User: The target is a HEPN domain-containing protein from Alphabaculovirus.

Target sequence: MNSVTEALQLARQFEAARLYVKAAACYNLAIHFLTLLKSKKLAIPLMIMCDEKILHCVRERNRVIKLNKQIVLKKYVLLK

Starting antibody Fv, numbered sequentially along each chain: VH: QVQLQESGPGLVKPSETLSLTCTVSGFDLSYTIVHWVRQAPGKGLEWLGVIFGEGTAVYNTPFTSRLTISVDTSKNQFSLKLSSVTAADTAVYYCARLAFSDEDHWGQGTLVTVSS VL: EIVLTQSPDFQSVTPKEKVTITCRASQSSKNGLHWYQQKPDQSPKLLIKHPSTRASGIPSRFSGSGSGTDFTLTINSLEAEDAATYYCQQYNKNSLTFGQGTKLEIK

In silico complex, binder last:
């Protein structure tokens, strides 16, 4: 669906700009749209592909959250 | 790493309910799809049904009246109940995550014998 | 309902020979046909997906081909460890179907 593709494109753009909180929000948005798509009771292989994509988004969201923690820690050290 | 493991009693009496549990690790169950497949001794693989993490299940047509598949995300468990069993239900029962573009993950299987 | 018919049901083969197993589907499914290997007392193992992509760790002697309703698994130079039962598998809208299996034995 176009909404999932747009959310993932934005997530990658924000990640490239090191805006990790916004990237995580875009991954959450992609998960939301994929979950809505699943609620339409798609054919089994499409439901499987949705869940595979959701798991990928969850892993990518968690990864960028960890990257954000590293930036927050670096800013704290530099301000001392 | 994804792991699935079946458990339950190995012997069930005719007309009773066969009850199995699949314990899953390495995945968020809300987004995990679990299939149940069985194999009678010396026979081929038979798909029983699938459950999605939100609890929606789809059953193979011959089993729609007897089969219930459910999920308990708080226990990381999927369950299978097959009612009114006969000797024809004797089989090795597998739970599996069957992927479309990722890798499959299968449990080891558990033999259930239906016998007086 | 999709019915998958494999051929042959059984084949006894000599090592190093080329083996061909066919799967005929009652309805077309270009992207959902897979091949599984099952050795005695083991869980099935995915060999080929979509219908020509080898799964991770599968030797290059295994290959899949076909489209529409006719699909083929080929083992180019059979090895002793390839003695197993092979299944094709297909998705349809509301179900998943396995073929009846093809048992390979080593002469």
């Amino acid at each position: 669906m176009n909404s999932v593709t747009e959310a993932l494109q934005l997530a990658r753009q924000f990640e490239a700009a090191r805006l990790y909180v916004k990237a995580a929000a875009c991954y959450n948005l992609a998960i939301h749209f994929l979950t809505l798509l699943k609620s339409k009771k798609l054919a089994i292989p499409l439901m499987i592909m949705c869940d595979e994509k959701i798991l990928h988004c969850v892993r990518e969201r968690n990864r960028v959250i960890k990257l954000n923690k590293q930036i927050v820690l670096k800013k704290y050290v530099l301000l001392k | 790493q994804v792991q699935l493991q079946e458990s339950g009693p190995g012997l069930v009496k005719p007309s009773e309910t066969l009850s199995l549990t699949c314990t899953v690790s390495g995945f968020d169950l809300s987004y995990t799809i679990v299939h149940w497949v069985r194999q009678a001794p010396g026979k081929g693989l038979e798909w029983l049904g699938v459950i999605f993490g939100e609890g929606t299940a789809v059953y193979n047509t011959p089993f729609t009246s007897r089969l219930t598949i459910s999920v308990d995300t708080s226990k990381n468990q999927f369950s299978l109940k097959l009612s009114s069993v006969t000797a024809a239900d004797t089989a090795v029962y597998y739970c599996a995550r069957l992927a479309f573009s990722d890798e499959d993950h299968w449990g080891q299987g558990t033999l259930v014998t239906v016998s007086s | 309902e999709i019915v998958l018919t494999q051929s042959p049901d059984f084949q006894s083969v000599t090592p190093k020979e080329k083996v061909t197993i066919t799967c005929r589907a009652s309805q077309s499914s270009k992207n959902g046909l897979h091949w599984y290997q099952q050795k005695p007392d083991q869980s099935p193992k995915l060999l080929i997906k979509h219908p020509s992509t080898r799964a991770s760790g599968i030797p290059s002697r295994f290959s899949g081909s076909g489209s529409g309703t006719d699909f083929t698994l080929t083992i180019n130079s059979l090895e002793a460890e390839d003695a197993a039962t092979y299944y094709c598998q297909q998705y349809n809208k509301n179900s998943l179907t396995f073929g009846q299996g093809t048992k390979l034995e080593i002469k």

Reply: Every structure and outcome discussed here is a computed prediction, not a laboratory measurement.

User: What happens with VH Arg97 to Trp and VH Ser101 to Arg, both in CDR-H3?

Reply: This variant is predicted to bind worse, so the starting design remains the parent. VH Ser101 hydrogen-bonds to target Glu52, while VH Arg97 only grazes target Glu52 and Leu55. The variant cannot be placed reliably on the target, which leaves the cause open.

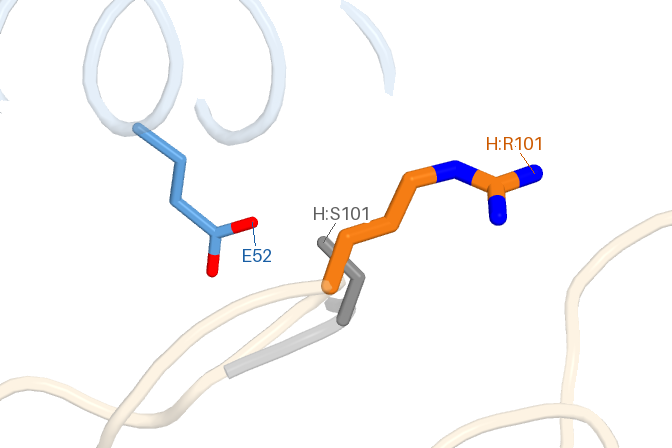
VH Ser101 to Arg beside target Glu52, with the old side chain gray, the new one orange and the target blue. The close-ups each come from a single predicted structure, whose polar contacts are dashed; only those that persist from model to model count as bonds in the text.

User: And VH Val34 to Ile with VH Ser101 to Leu?

Reply: The pair is expected to enhance affinity and becomes the parent. VH Leu101 gives up serine's side-chain hydrogen bond to target Glu52 but keeps the backbone one, and rests against target Met49, Glu52 and Lys53. Leucine plausibly suits methionine and the carbon stems of those charged residues. VH position 34, in CDR-H1, makes no lasting contact either way, though it could contribute indirectly.

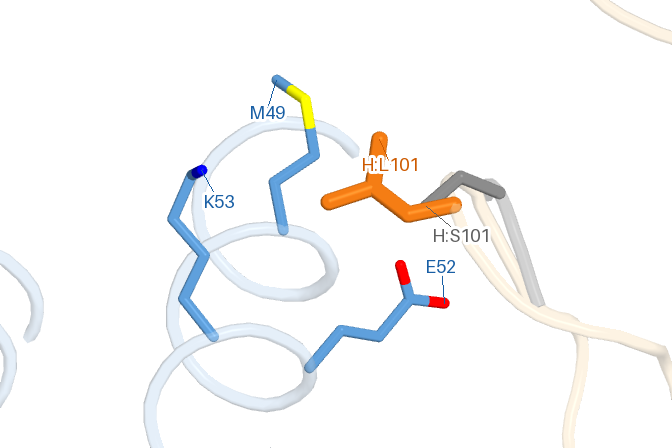
VH Ser101 to Leu with target Met49, Glu52 and Lys53.

User: What about VH Phe100 to Leu and VH Asp102 to Ala?

Reply: Predicted binding is about the same, and the parent stays. VH Leu100 holds on to target Pro45 and Ile48 but loses Met49. VH Ala102 removes a negative charge near target Glu52 and makes a backbone hydrogen bond to it. A gain and a loss may cancel.

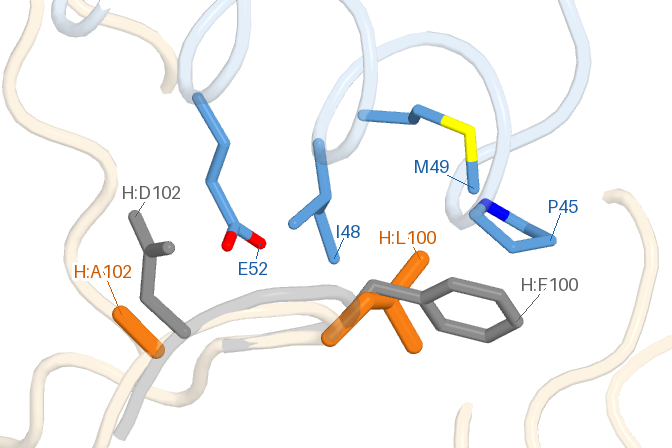
VH Phe100 to Leu and Asp102 to Ala with target Pro45, Ile48, Met49 and Glu52.

User: In CDR-H1, how do VH Phe27 to Met and VH His35 to Arg fare?

Reply: They are expected to hurt badly and are dropped. In the parent, VH Phe27 lies against target Leu55, and VH His35 brushes target Ile48. A long, charged arginine may fit poorly near that hydrophobic residue, but with no dependable model of the complex, neither substitution can be singled out.

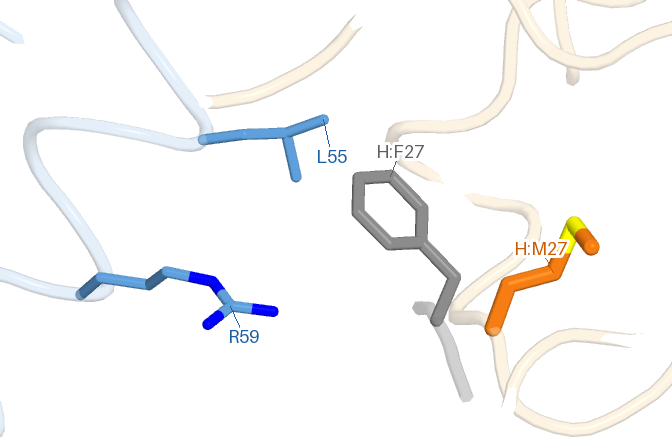
VH Phe27 to Met near target Leu55 and Arg59.

User: In the same loop, what of VH Ser30 to Asp with VH Ile33 to Asn?

Reply: The calculation favors this variant, and both substitutions carry forward. VH Asp30 just reaches target Lys38, whereas serine had no stable partner. VH Asn33 keeps isoleucine's contact with target Ile48 but not with Asp51. Attraction to the lysine might help, as might removing a greasy group from beside the target's aspartate.

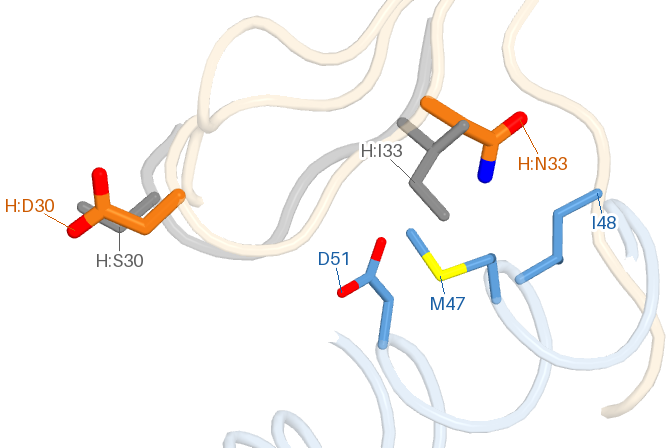
VH Ile33 to Asn and Ser30 to Asp, shown with target Met47, Ile48 and Asp51.

User: How about VH Arg97 to Tyr and VH Asp102 to Glu?

Reply: Little change in affinity is expected, so the parent is kept. VH Tyr97 trades a faint contact with target Leu55 for one with Glu52. VH Glu102 keeps the backbone hydrogen bond to target Glu52, no longer crowds its charge, and forms a salt bridge with target Arg59. These contacts look attractive and don't explain the flat result.

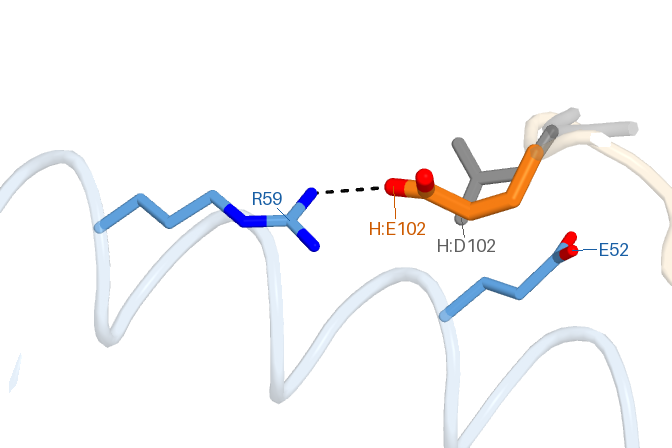
VH Asp102 to Glu with target Glu52 and Arg59.

User: What does VH Phe100 to Leu do alone?

Reply: This variant is expected to be a stronger binder and takes over as parent. Leucine retains the contacts with target Pro45, Met49 and Glu52 and adds Ile48, while VH Phe52 gains target Lys38. A branched side chain may fit this hydrophobic helical patch better than a flat ring. The earlier pairing with VH Ala102 had a different parent, so alanine did not necessarily mask the benefit.

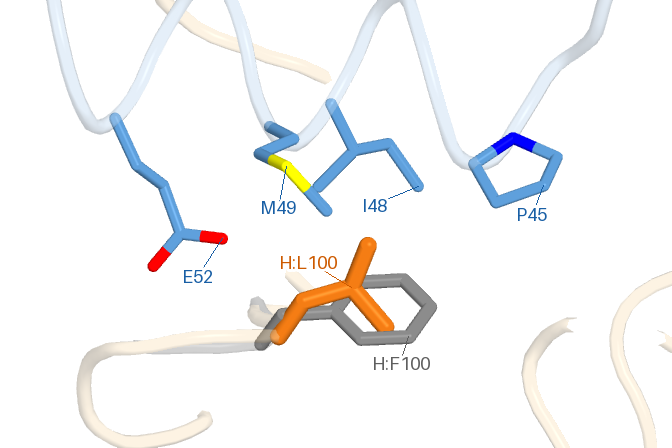
VH Phe100 to Leu among target Pro45, Ile48, Met49 and Glu52.

User: And its neighbor, VH Ala99 to Tyr?

Reply: That is expected to reduce affinity, so alanine stays. Tyrosine skims target Ile48 and Glu52 just as alanine does. Meanwhile, VH Tyr31, Phe52 and Thr56 lose contact with target Asp51, Lys38 and Met47, respectively. The extra bulk may shift the other loops without adding useful contact.

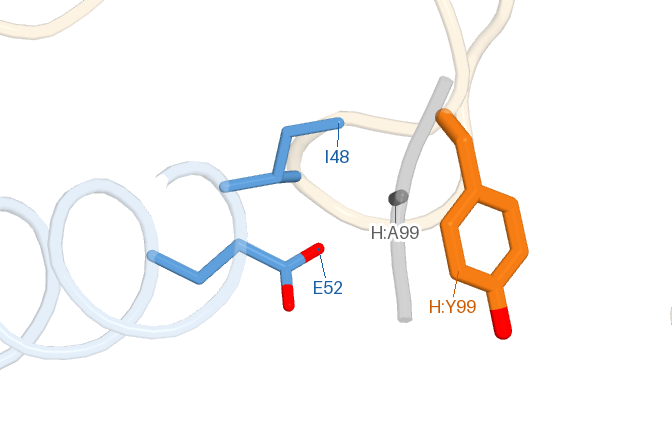
VH Ala99 to Tyr near target Ile48 and Glu52.

User: In CDR-H2, what follows from VH Phe52 to Val?

Reply: The variant is predicted to bind far worse and is discarded. Phenylalanine spans target Lys38, Met47 and Ile48, but valine reaches only Met47, and VH Thr56 lets go of target Lys41 and Met47. New contacts, including a backbone hydrogen bond from VH Gly53 to target Asp51, do not compensate. The broad ring probably seats this loop on the helix.

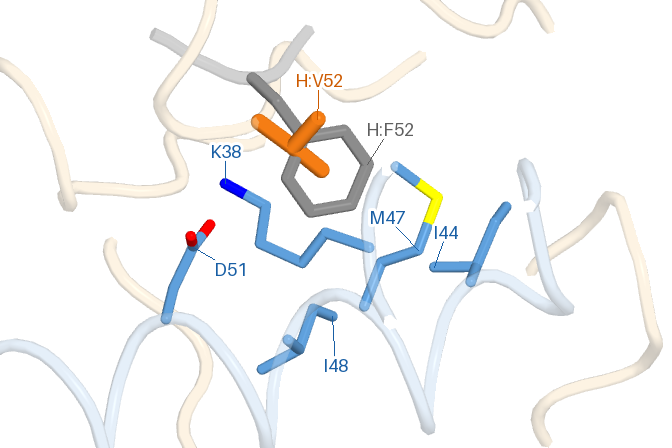
VH Phe52 to Val with target Lys38, Ile44, Met47, Ile48 and Asp51.

User: What about VH Tyr31 to Asn plus VH Asp102 to His?

Reply: Together they are disfavored by the calculation, and the parent stands. VH position 31 moves from target Asp51 and Ile54 to Ile54 and Leu55. VH His102 replaces the repulsion with target Glu52 by a hydrogen bond. However, VH Phe52 loses target Lys38, and VH Thr56 loses target Met47 and its hydrogen bond to Lys41, which may outweigh that gain.

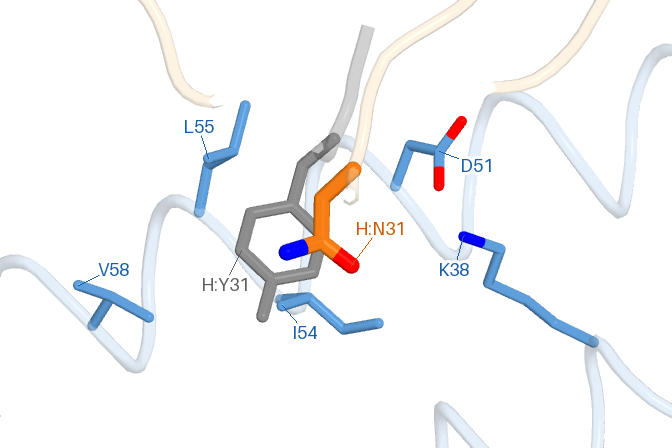
VH Tyr31 to Asn with target Lys38, Asp51, Ile54, Leu55 and Val58.

User: And VH Ala99 to Asn with VH Asp102 to Arg?

Reply: The calculation has no real preference, so neither is kept. VH Asn99 sits more firmly against target Glu52 than alanine does, and VH Leu101 picks up target Met49. VH Arg102 relieves the like-charge pairing with target Glu52 but creates another with Arg59, perhaps exchanging one repulsion for another.

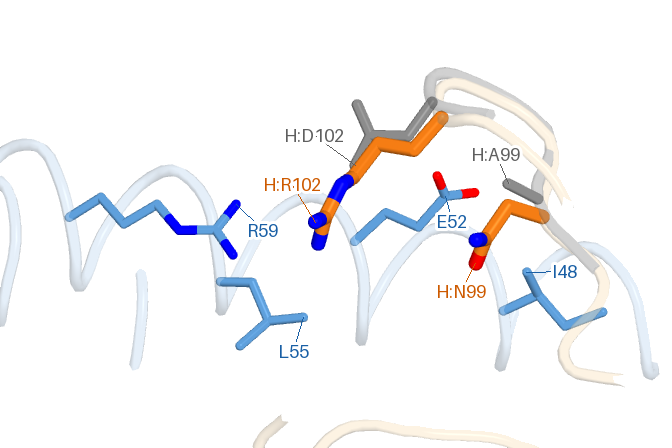
VH Asp102 to Arg and Ala99 to Asn with target Ile48, Glu52, Leu55 and Arg59.

User: How does VH Leu101 to Trp compare?

Reply: It is predicted to bind about equally well, and leucine remains. Tryptophan preserves the backbone hydrogen bond to target Glu52 but loses the side-chain contacts with target Glu52 and Lys53. That particular packing therefore seems dispensable.

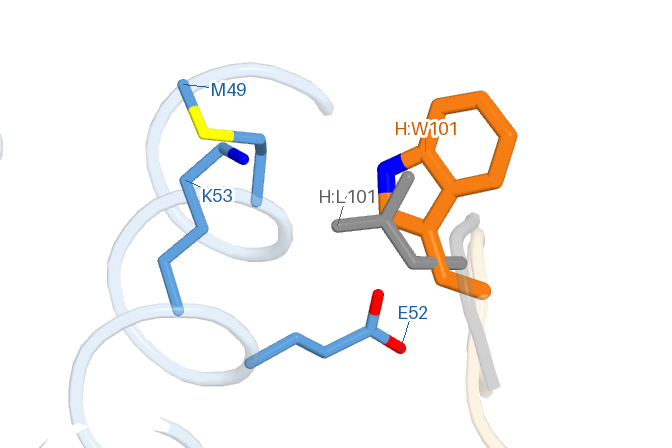
VH Leu101 to Trp beside target Met49, Glu52 and Lys53.

User: What if VH Arg97 to Tyr comes with VH Leu101 to Asn?

Reply: A weaker binder is expected, leaving the parent unchanged. VH position 97 still only grazes the target. VH Asn101 loses leucine's packing against target Glu52 and Lys53, and VH Asp102 loses its backbone hydrogen bond to target Glu52. Since tryptophan is tolerated, VH position 101 may prefer nonpolar character, although this pair cannot isolate that.

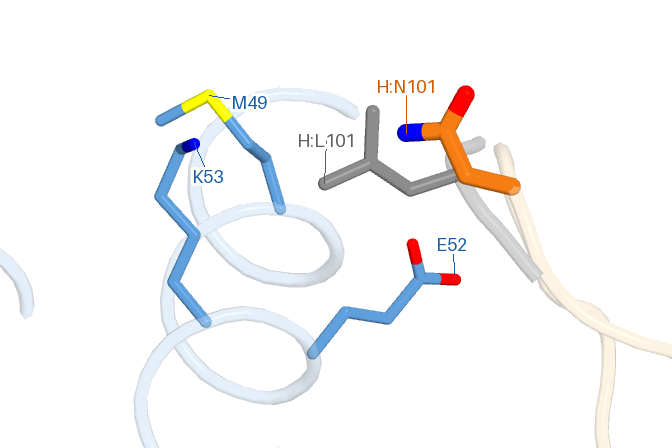
VH Leu101 to Asn beside target Met49, Glu52 and Lys53.

User: What comes of VH His35 to Leu and VH Thr56 to Met?

Reply: These substitutions are expected to hurt and are not adopted. VH Leu35 loses histidine's light touch on target Ile48. VH Met56 still lies against target Lys41 and Met47, but lacks threonine's hydroxyl and loses the hydrogen bond to that lysine. VH Phe52 also slips off target Lys38. Either substitution could be responsible.

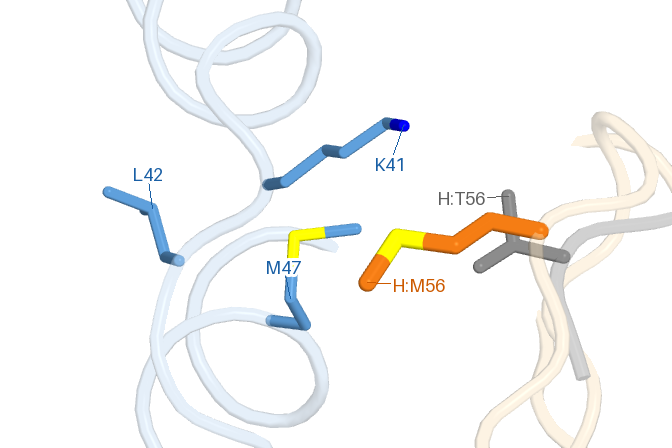
VH Thr56 to Met with target Lys41, Leu42 and Met47.

User: And VH Leu100 to Lys with VL Lys93 to Trp, in CDR-L3?

Reply: This combination is expected to reduce affinity and is set aside. VL Trp93 keeps the contact with target Ala43 and the backbone-to-backbone hydrogen bond with target Ile44. VH Lys100 loses target Met49, and VH Phe52 and Thr56 also shed contacts. Placing a charge on the hydrophobic patch is a plausible cause, though tryptophan may contribute.

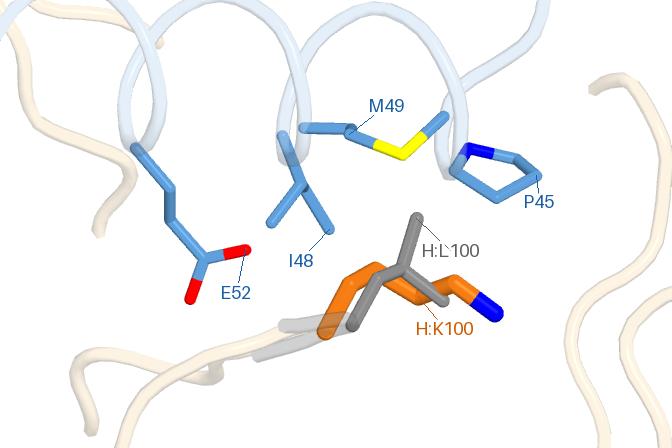
VH Leu100 to Lys among target Pro45, Ile48, Met49 and Glu52.

User: Which design comes out best overall?

Reply: The parent carrying VH Ser30 to Asp, Ile33 to Asn, Val34 to Ile, Phe100 to Leu and Ser101 to Leu, with VL unchanged. It is predicted to bind far better than the start, with moderate confidence in the modelled interface.

Final sequence: VH: QVQLQESGPGLVKPSETLSLTCTVSGFDLDYTNIHWVRQAPGKGLEWLGVIFGEGTAVYNTPFTSRLTISVDTSKNQFSLKLSSVTAADTAVYYCARLALLDEDHWGQGTLVTVSS VL: EIVLTQSPDFQSVTPKEKVTITCRASQSSKNGLHWYQQKPDQSPKLLIKHPSTRASGIPSRFSGSGSGTDFTLTINSLEAEDAATYYCQQYNKNSLTFGQGTKLEIK

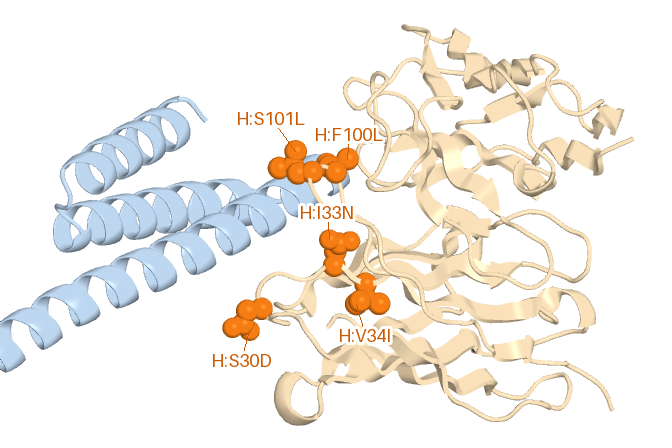
The whole final complex, with the target pale blue, the binder pale orange and the substituted side chains as orange spheres.

User: What does this target want from a binder?

Reply: The predictions favor nonpolar cover for its helix. Leucine at VH 100 covers target Pro45, Ile48 and Met49, and phenylalanine at VH 52 spans target Lys38, Met47 and Ile48; single substitutions support both choices. VH Trp47, Val50 and Val58 surround target Ile44, while VL Tyr91 meets target Pro45 and Ile48. Leucine or tryptophan suits VH 101.

Polar contacts frame this patch in the favored design. VH Glu54 pairs with target Lys38, and VH Thr56 hydrogen-bonds to target Lys41. The backbone of VH 100 to 102 holds target Glu52, and that of VL Lys93 holds target Ile44.

The predictions argue against shrinking VH Phe52 to valine or putting a bulky ring at VH 99. Less certainly, because the substitutions come in pairs, they disfavor lysine at VH 100, arginine or asparagine at VH 101, and replacing VH Tyr31, His35 or Thr56. No variant that alters VH Asp102 comes out ahead, so fitting the hydrophobic patch appears to matter more than tuning that charge.